The binder covers a broad patch of ribonuclease Z from an unclassified Methanothrix: the strands near both ends of the target chain, the hydrophobic side chains between them, and neighboring helices and loops.

Target sequence: MDVFGPEGTEAWFETVRGLYSYLADLDVSFTIVHPGDEFTLGGMKIRAGEAVHSIPALGYRIESGEKAVVYSGDTEPAPPMRALAAGADLLVHECSFPEPFVVTNHSTPRRLGLTFNGSGVKRVVLIHLYPQTIGREDEMVRAVLSAIGPGVEVEVGRDLQKISI

Starting binder, 84 residues: GRSRPVLLIKVNGEPFPFDVDVDDEDFDAFVRDLADNAADLEDLLAKLNPDDPGSVTAILLYPDRDGRLELWIIGARSRSPASQ

Folding the sequences together gives this model.
């Protein structure tokens, strides 16, 4: 099993493996990844980009044929992630808190929408909703829609949701 | 060459992409087991670090035979702060 991640990934994985005895027998290799790095995994091209978080953090652009998906990880909405996501068919982005929360290291809907306005992303799926979002999901989707500009689909992600692009 | 699914698991804010070797017949069971394990891992992280509990999200990506790219989302909502 080939695991990719920023510096510190191996130490974290070995801690988890130590807690779950059924992971002890996995033959695992680790590759340190930096922003801008590209690699192939599962026959798909993956490019790492900078995330803005309390620790060194990455998002990933995954390409298969002419299709592109971006997975943000935990991040403030920021220019590096916008650049990574440019023209993607799907952006799966954290949106942890509603407005008027002022947060660092995470995203709120209006800031997310403003960041990706004009980026060319076609569809946004919001994930990593903290409990403060309960009952405000439709409001959050509307805030992204109003800020991101026309022609972009926006929805809240669901557990076990299947998406085809 | 046959493509294998790629799994991106986010634990404590960082996604870790890796490939998975899963038979077509076992795929739905694998997705279910991943969801159950992710929930169990998040509960454990909350006990280990109650002041800053971790979160787990998984994205499983695979190309289908029709040239589409399919994905599953696991852990779309964070259970943090789990100290509640």
């Amino acid at each position: 099993m080939d695991v990719f991640g920023p510096e510190g990934t191996e130490a974290w994985f070995e801690t988890v493996r130590g807690l779950y005895s059924y992971l002890a027998d996995l033959d695992v290799s680790f590759t340190i990844v930096h922003p801008g790095d590209e690699f192939t995994l599962g026959g798909m091209k993956i490019r790492a980009g900078e995330a803005v978080h309390s620790i060194p953090a990455l998002g990933y652009r995954i390409e298969s044929g002419e299709k592109a998906v971006v997975y943000s990880g935990d991040t403030e909405p920021a220019p590096p992630m916008r650049a990574l996501a440019a023209g993607a068919d799907l952006l799966v982005h954290e949106c942890s808190f509603p407005e008027p929360f002022v947060v660092t290291n995470h995203s709120t809907p209006r800031r997310l929408g403003l960041t990706f306005n004009g980026s060319g992303v076609k569809r946004v799926v919001l994930i990593h909703l903290y409990p403060q979002t309960i009952g405000r999901e439709d409001e959050m989707v509307r805030a992204v829609l109003s800020a991101i500009g026309p022609g972009v689909e926006v929805e809240v992600g669901r557990d076990l949701q299947k998406i085809s692009i | 060459g046959r493509s294998r699914p790629v799994l991106l698991i986010k634990v404590n804010g960082e996604p870790f992409p890796f490939d998975v070797d899963v038979d077509d017949e076992d795929f739905d069971a694998f997705v279910r087991d991943l969801a159950d394990n992710a929930a169990d891992l998040e509960d454990l992280l909350a006990k280990l670090n109650p002041d800053d509990p971790g979160s787990v999200t998984a994205i499983l990506l695979y190309p289908d035979r029709d040239g589409r790219l399919e994905l599953w989302i696991i852990g779309a909502r964070s259970r943090s702060p789990a100290s509640q």

All structures and changes in binding here are computer predictions, with no laboratory measurement behind them. Edited residues belong to the binder, and each mutant is compared with the parent sequence, the best design so far, which it replaces only by ranking better.

## Gly13 and Ile73

What follows from Gly13→Val and Ile73→Ala? Both residues make backbone hydrogen bonds, loop Gly13 with target Asp74 and strand Ile73 with target Leu160 and Gln161. Predicted affinity falls sharply. The mutant cannot be placed reliably, so the cause is open, though valine may strain a loop built around glycine.

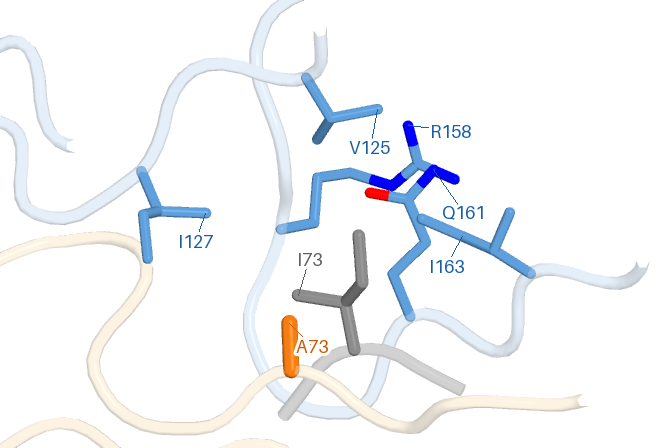
Ile73→Ala near target Ile127, Gln161 and Ile163, with the old side chain gray, the new one orange and target residues blue. Here and below, any dashes link polar atoms that lie close in one sampled model; the text goes by what most predictions agree on, which may be fewer bonds.

## Val6, Leu41 and Leu69

How do Val6→Ile, Leu41→Glu and Leu69→Tyr fare? Val6 rests on target Leu41 and Met44, binder Leu41 on target Tyr20, and Leu69 on target Val69 and Ile165. The mutant ranks worse. Its position is uncertain, but charge or extra bulk may suit these hydrophobic contacts poorly.

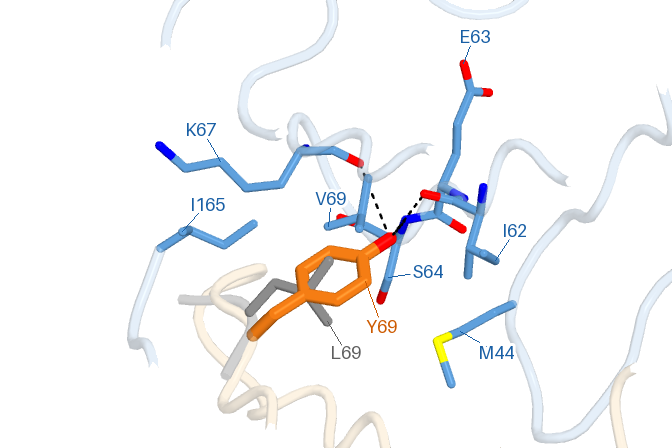
Leu69→Tyr among target Met44, Val69 and Ile165.

## Gly13 and Thr57

What about Gly13→His with Thr57→Ile? Gly13 bonds to target Asp74, while strand Thr57 grazes target Tyr71, Ile127 and His128. The pair is computed to be unfavorable. No dependable arrangement emerges, leaving the loss of glycine a suspect only.

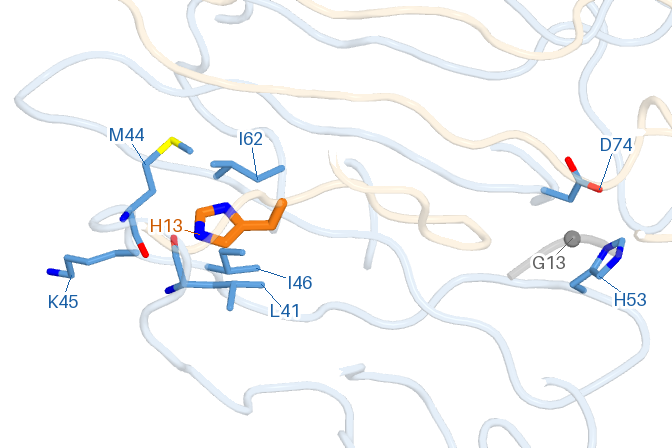
Gly13→His, overlaid on the parent's pose, with target His53 and Asp74.

## Ser3 and Ser80

Do Ser3→Asn and Ser80→Leu matter? These loop serines skim the target, Ser3 at Gly42 and Gly43, Ser80 at Tyr130 and Pro131. Predicted affinity hardly moves. Asn3 finds no lasting partner and Leu80 stays marginal, suggesting that both positions contribute little.

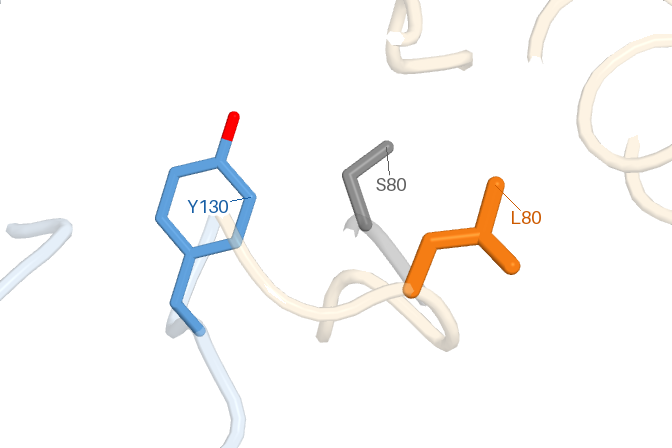
Ser80→Leu beside target Tyr130.

## Glu14 and Val31

Where do Glu14→Phe and Val31→Lys lead? Strand Glu14 meets target Ala57 and hydrogen-bonds to the target's Leu58 backbone; helix Val31 brushes target Leu160. Predicted affinity falls. Phe14 trades that bond for contact with target Pro6 and Ile55, and Lys31 has no stable partner. Either edit could be responsible.

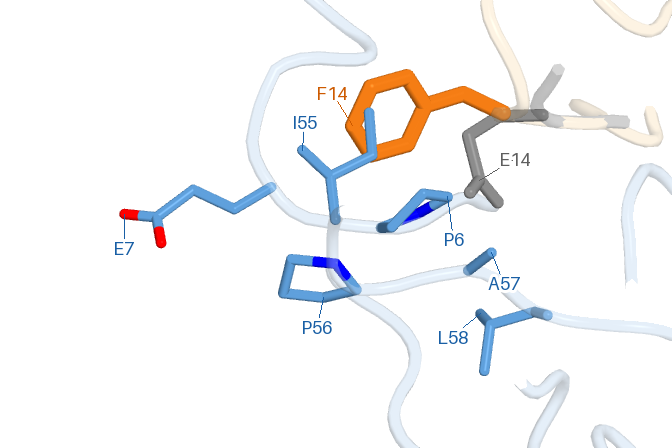
Glu14→Phe near target Pro6, Ile55 and Leu58.

## Pro15, Leu61 and Glu70

What comes of Pro15→Phe, Leu61→Arg and Glu70→Ile, all in strands? Pro15 lies against target Tyr60, Tyr71 and Gly73, Leu61 touches target Val69, and Glu70 forms a salt bridge with target Lys162. The ranking is essentially unchanged. Phe15 keeps both tyrosines and adds a backbone bond to target Tyr60, Arg61 only grazes target Met44, and Ile70 still touches target Lys162. The salt bridge appears dispensable, unless gains elsewhere mask its loss.

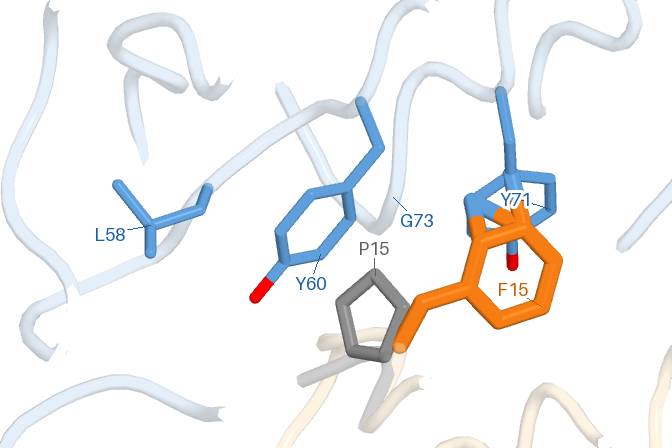
Pro15→Phe with target Tyr60 and Tyr71.

## Glu14, Phe16 and Ile73

How does the complex take Glu14→Gln, Phe16→Met and Ile73→Lys? Glu14 bonds to target Leu58, strand Phe16 touches target Thr9, and Ile73 pairs with target Leu160 and Gln161. Computed affinity holds level. Gln14 adds a bond to the target's Pro56 backbone, and Met16 also reaches target Val3. Lys73 keeps the pairing and leans on target Ile127, its long carbon chain perhaps standing in for isoleucine.

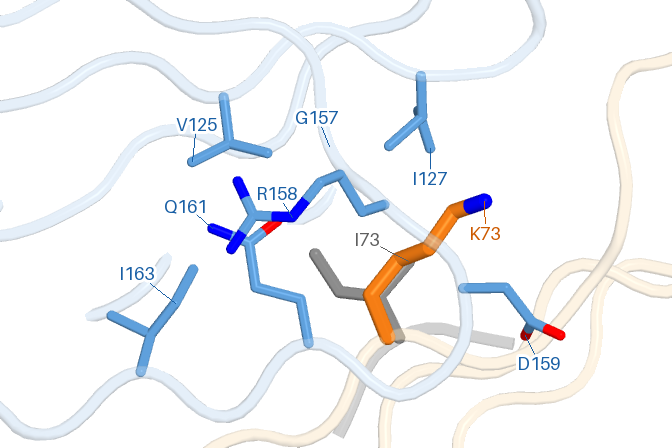
Ile73→Lys near target Ile127 and Gln161.

## Asn12 and Leu48

What do Asn12→Val and Leu48→Val do? Loop Asn12 has only slight contact with target Ile55, as does helix Leu48 with target Leu19. The mutant ranks far worse and has no trustworthy placement. Such faint contacts do not explain this; valine may disturb the binder's own loop or helix.

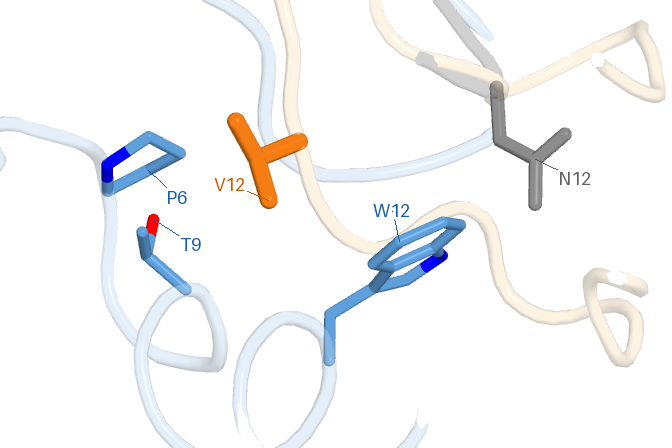
Asn12→Val, overlaid on the parent's pose, near target Thr9 and Trp12.

## Leu45 and Trp72

What is the effect of Leu45→Pro and Trp72→Tyr? Helix Leu45 has no consistent target partner, while strand Trp72 lies against target Leu160 and Lys162. The edits are computed to be neutral. Pro45 remains unengaged and Tyr72 retains only target Lys162, so a smaller ring seems sufficient.

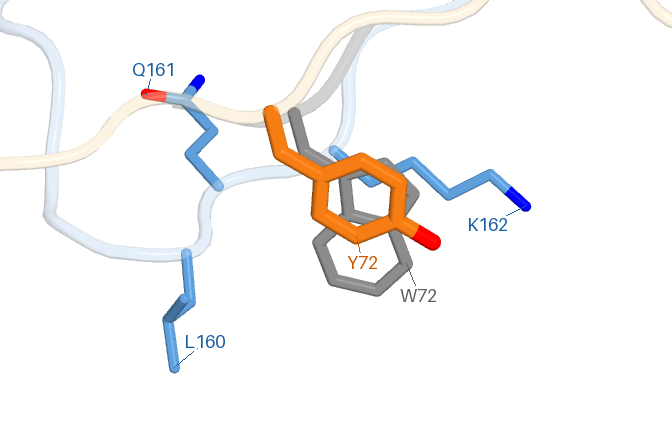
Trp72→Tyr beside target Leu160 and Lys162.

## Gly13 and Ser80

What happens with Gly13→Ala and Ser80→Ala? Gly13 has its backbone bond to target Asp74, and Ser80 skims target Tyr130 and Pro131. Predicted affinity drops. Ala13 loses the bond, while Ala80 behaves like serine. Since position 80 tolerated leucine, the glycine is the likelier cause.

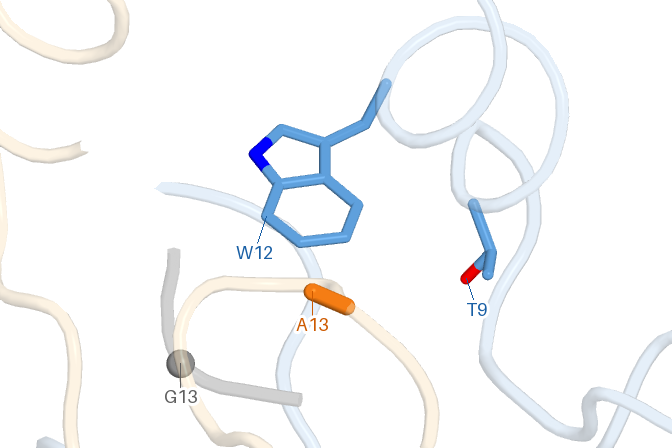
Gly13→Ala near target Thr9 and Trp12, with the parent overlaid on the new pose.

## Glu14, Phe16 and Asn37

How do Glu14→Phe, Phe16→Met and Asn37→Leu combine? Glu14 meets target Ala57 and Leu58, Phe16 touches target Thr9, and helix Asn37 brushes target Tyr22. Predicted affinity rises steeply, and this mutant becomes the parent sequence.

Phe14 now settles against target Gly8, Thr9 and Trp12, Met16 spans target Val3 and Thr9, and Leu37 has no regular partner. Covering the target's tryptophan with a ring plausibly helps. Yet Phe14 sat elsewhere in a mutant that ranked worse, and Met16 appeared in a neutral one, so the credit goes to the combination.

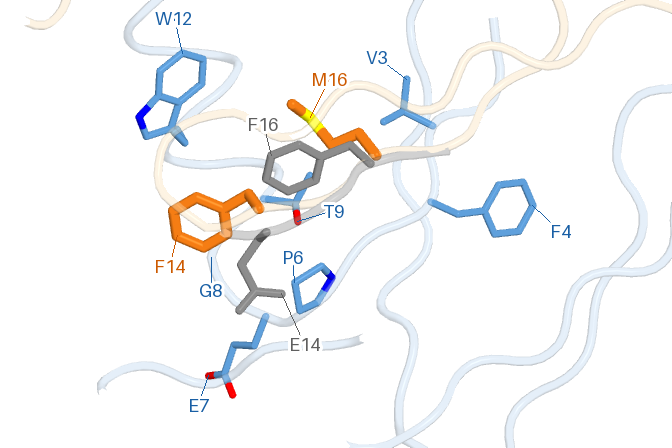
Glu14→Phe and Phe16→Met with target Val3, Gly8, Thr9 and Trp12.

## Val6 and Leu8

What do Val6→Ile and Leu8→Tyr bring? Along this strand, Val6 touches target Leu41 and Met44, and Leu8 target Tyr60 and Tyr71. The result ranks worse. Both keep their partners and Ile6 adds target Gly42, but binder Leu69 and Leu71 lose contacts. The extra bulk may wedge the surfaces apart.

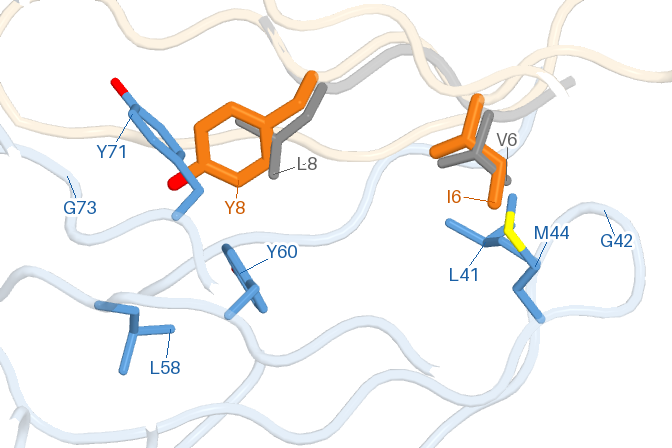
Val6→Ile and Leu8→Tyr with target Leu41, Met44, Tyr60 and Tyr71.

## Leu61, Leu71 and Ile73

What follows from Leu61→Asp, Leu71→Val and Ile73→Ala? On the target, Leu61 touches Ile62 and Val69, Leu71 touches Val69 and Ile163, and Ile73 touches Ile127. The set is computed to be strongly unfavorable. Backbone pairing survives, but Asp61 loses target Val69, Val71 swaps target Ile163 for Leu90, and Ala73 loses target Ile127. Shorter side chains probably leave this hydrophobic surface underfilled, whereas long, charged ones were tolerated at 61 and 73.

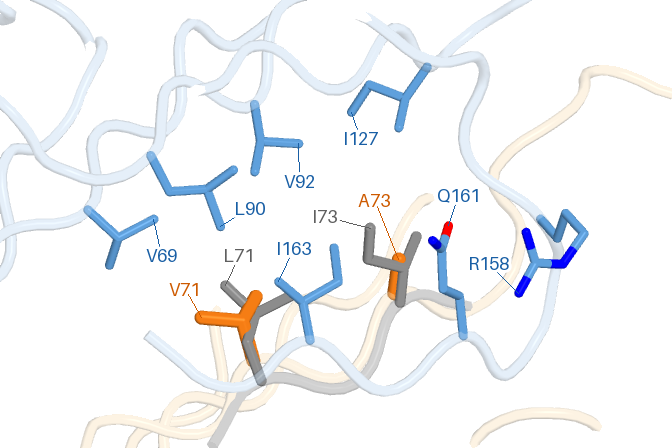
Leu71→Val and Ile73→Ala near target Val69, Leu90, Ile127 and Ile163.

## Leu8, Gly13 and Leu45

How about Leu8→Asp, Gly13→Asp and Leu45→Phe? Leu8 rests on target Tyr60 and Tyr71; in this parent, Gly13 grazes target Ile55, Pro56 and Asp74, and Leu45 target Trp12. Predicted affinity plunges. Asp8 hydrogen-bonds to target Tyr71 but loses Tyr60, Asp13 bonds to target His53 but approaches the like-charged target Asp74, and Phe45 stays peripheral. The new bonds probably cannot repay repulsion and lost hydrophobic contact.

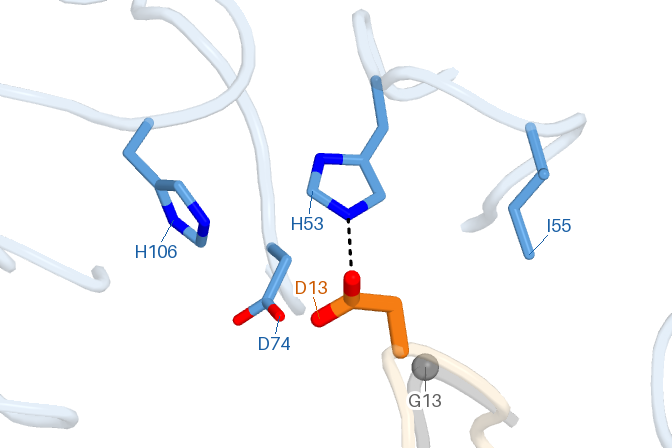
Gly13→Asp near target His53 and Asp74.

## Lys10, Leu44 and Gln84

Where do Lys10→Val, Leu44→Thr and Gln84→Met leave things? Strand Lys10 touches target Tyr71 and forms a salt bridge with target Asp74, helix Leu44 meets target Leu19 and Tyr20, and terminal Gln84 is unengaged. The mutant ranks level with the parent sequence. Val10 loses the salt bridge and Thr44 loses target Tyr20, while Met84 reaches target Phe97 and Val103. Losses and gains may cancel.

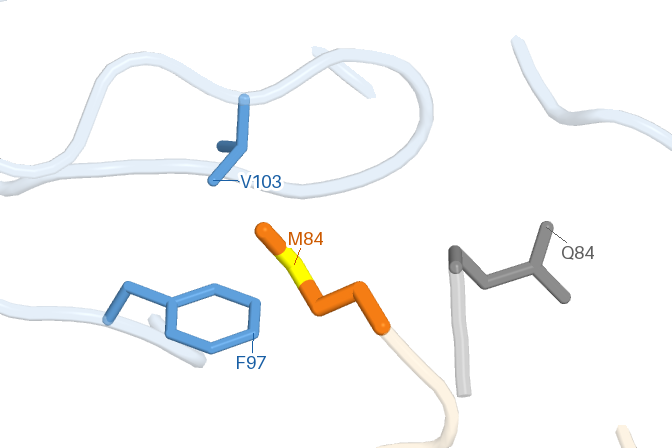
Gln84→Met near target Phe97 and Val103, with the parent overlaid on the new pose.

## Pro17 and Pro53

What comes of Pro17→Ala and Pro53→Asp? Strand Pro17 pairs with the target's Phe4 backbone and touches target Phe4, Phe39, Leu41 and Tyr60; loop Pro53 has no lasting partner. The mutant ranks better and becomes the parent sequence.

Ala17 keeps the pairing and its contact with target Phe39, and alanine may fit a strand more easily than proline. Asp53 hydrogen-bonds to target His128 and Tyr130, which may offset its closeness to target Asp74. Neither edit is tested alone.

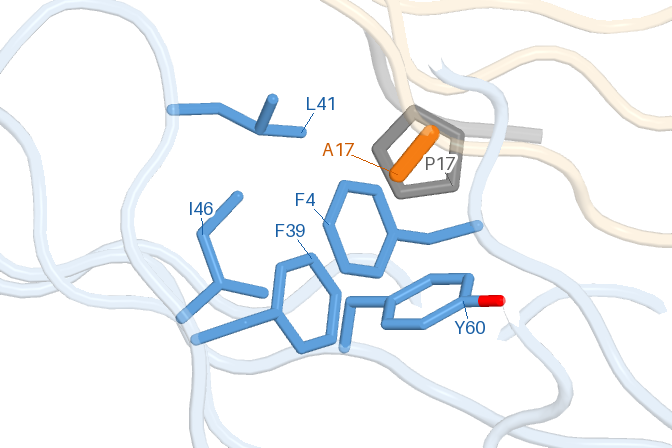
Pro17→Ala among target Phe4, Phe39, Leu41 and Tyr60.

## Arg4, Ala17 and Leu41

What do Arg4→Ile, Ala17→Gln and Leu41→Ile do? Loop Arg4 brushes target Gly42, Ala17 meets target Phe4 and Phe39, and binder Leu41 now has no consistent partner. Predicted affinity falls. Ile4 is unengaged and Ile41 reaches target Val16 and Tyr20. Gln17 gives up the backbone pairing for target Leu41 and Gly42, and binder Val6 and Leu8 lose contacts, suggesting that a longer side chain displaces the strands.

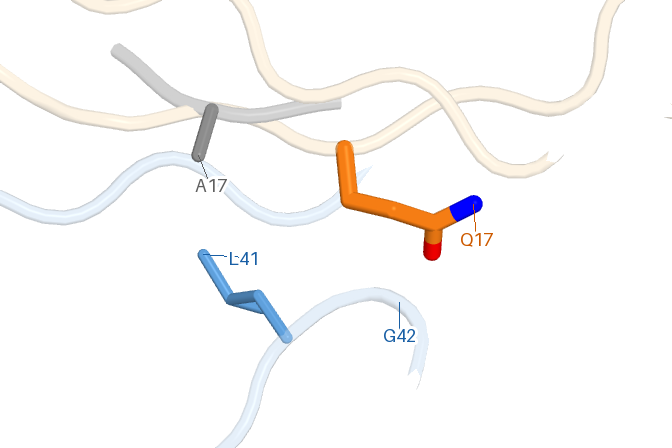
Ala17→Gln near target Leu41 and Gly42, with the parent overlaid on the new pose.

## What the target wants

The best design carries Glu14→Phe, Phe16→Met, Pro17→Ala, Asn37→Leu and Pro53→Asp. It ranks far better than the start, and its interface is predicted with confidence.

Final binder: GRSRPVLLIKVNGFPMAFDVDVDDEDFDAFVRDLADLAADLEDLLAKLNPDDDGSVTAILLYPDRDGRLELWIIGARSRSPASQ

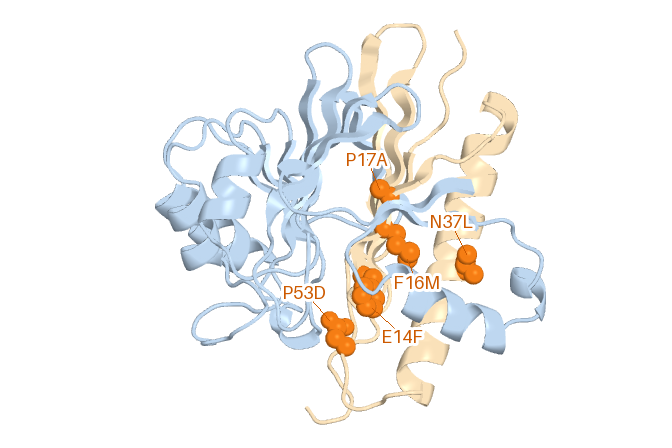
The final complex, target pale blue and binder pale orange, with side chains that differ from the start as orange spheres.

The predictions favor backbone pairing at both ends of the target: binder Ala17 with target Phe4, and binder Leu69, Leu71 and Ile73 with the target strand from Leu160 to Ile165. Between them, they favor medium-sized hydrophobic side chains at binder positions 6, 8 and 71, and long side chains at 61 and 73.

Although these edits were only tested in combination, the predictions also favor Phe14 against target Trp12 with Met16 alongside, a small residue at 17, and Asp53 bonding to target His128 and Tyr130. The salt bridges from binder Lys10 and Glu70 look negotiable.

They disfavor replacing binder Gly13, since every mutant doing so ranks worse, though always with other edits present. Extra bulk at binder positions 6, 8 and 17, aspartate at 8 or 61, alanine at 73, and valine at 12 together with 48 also look best avoided.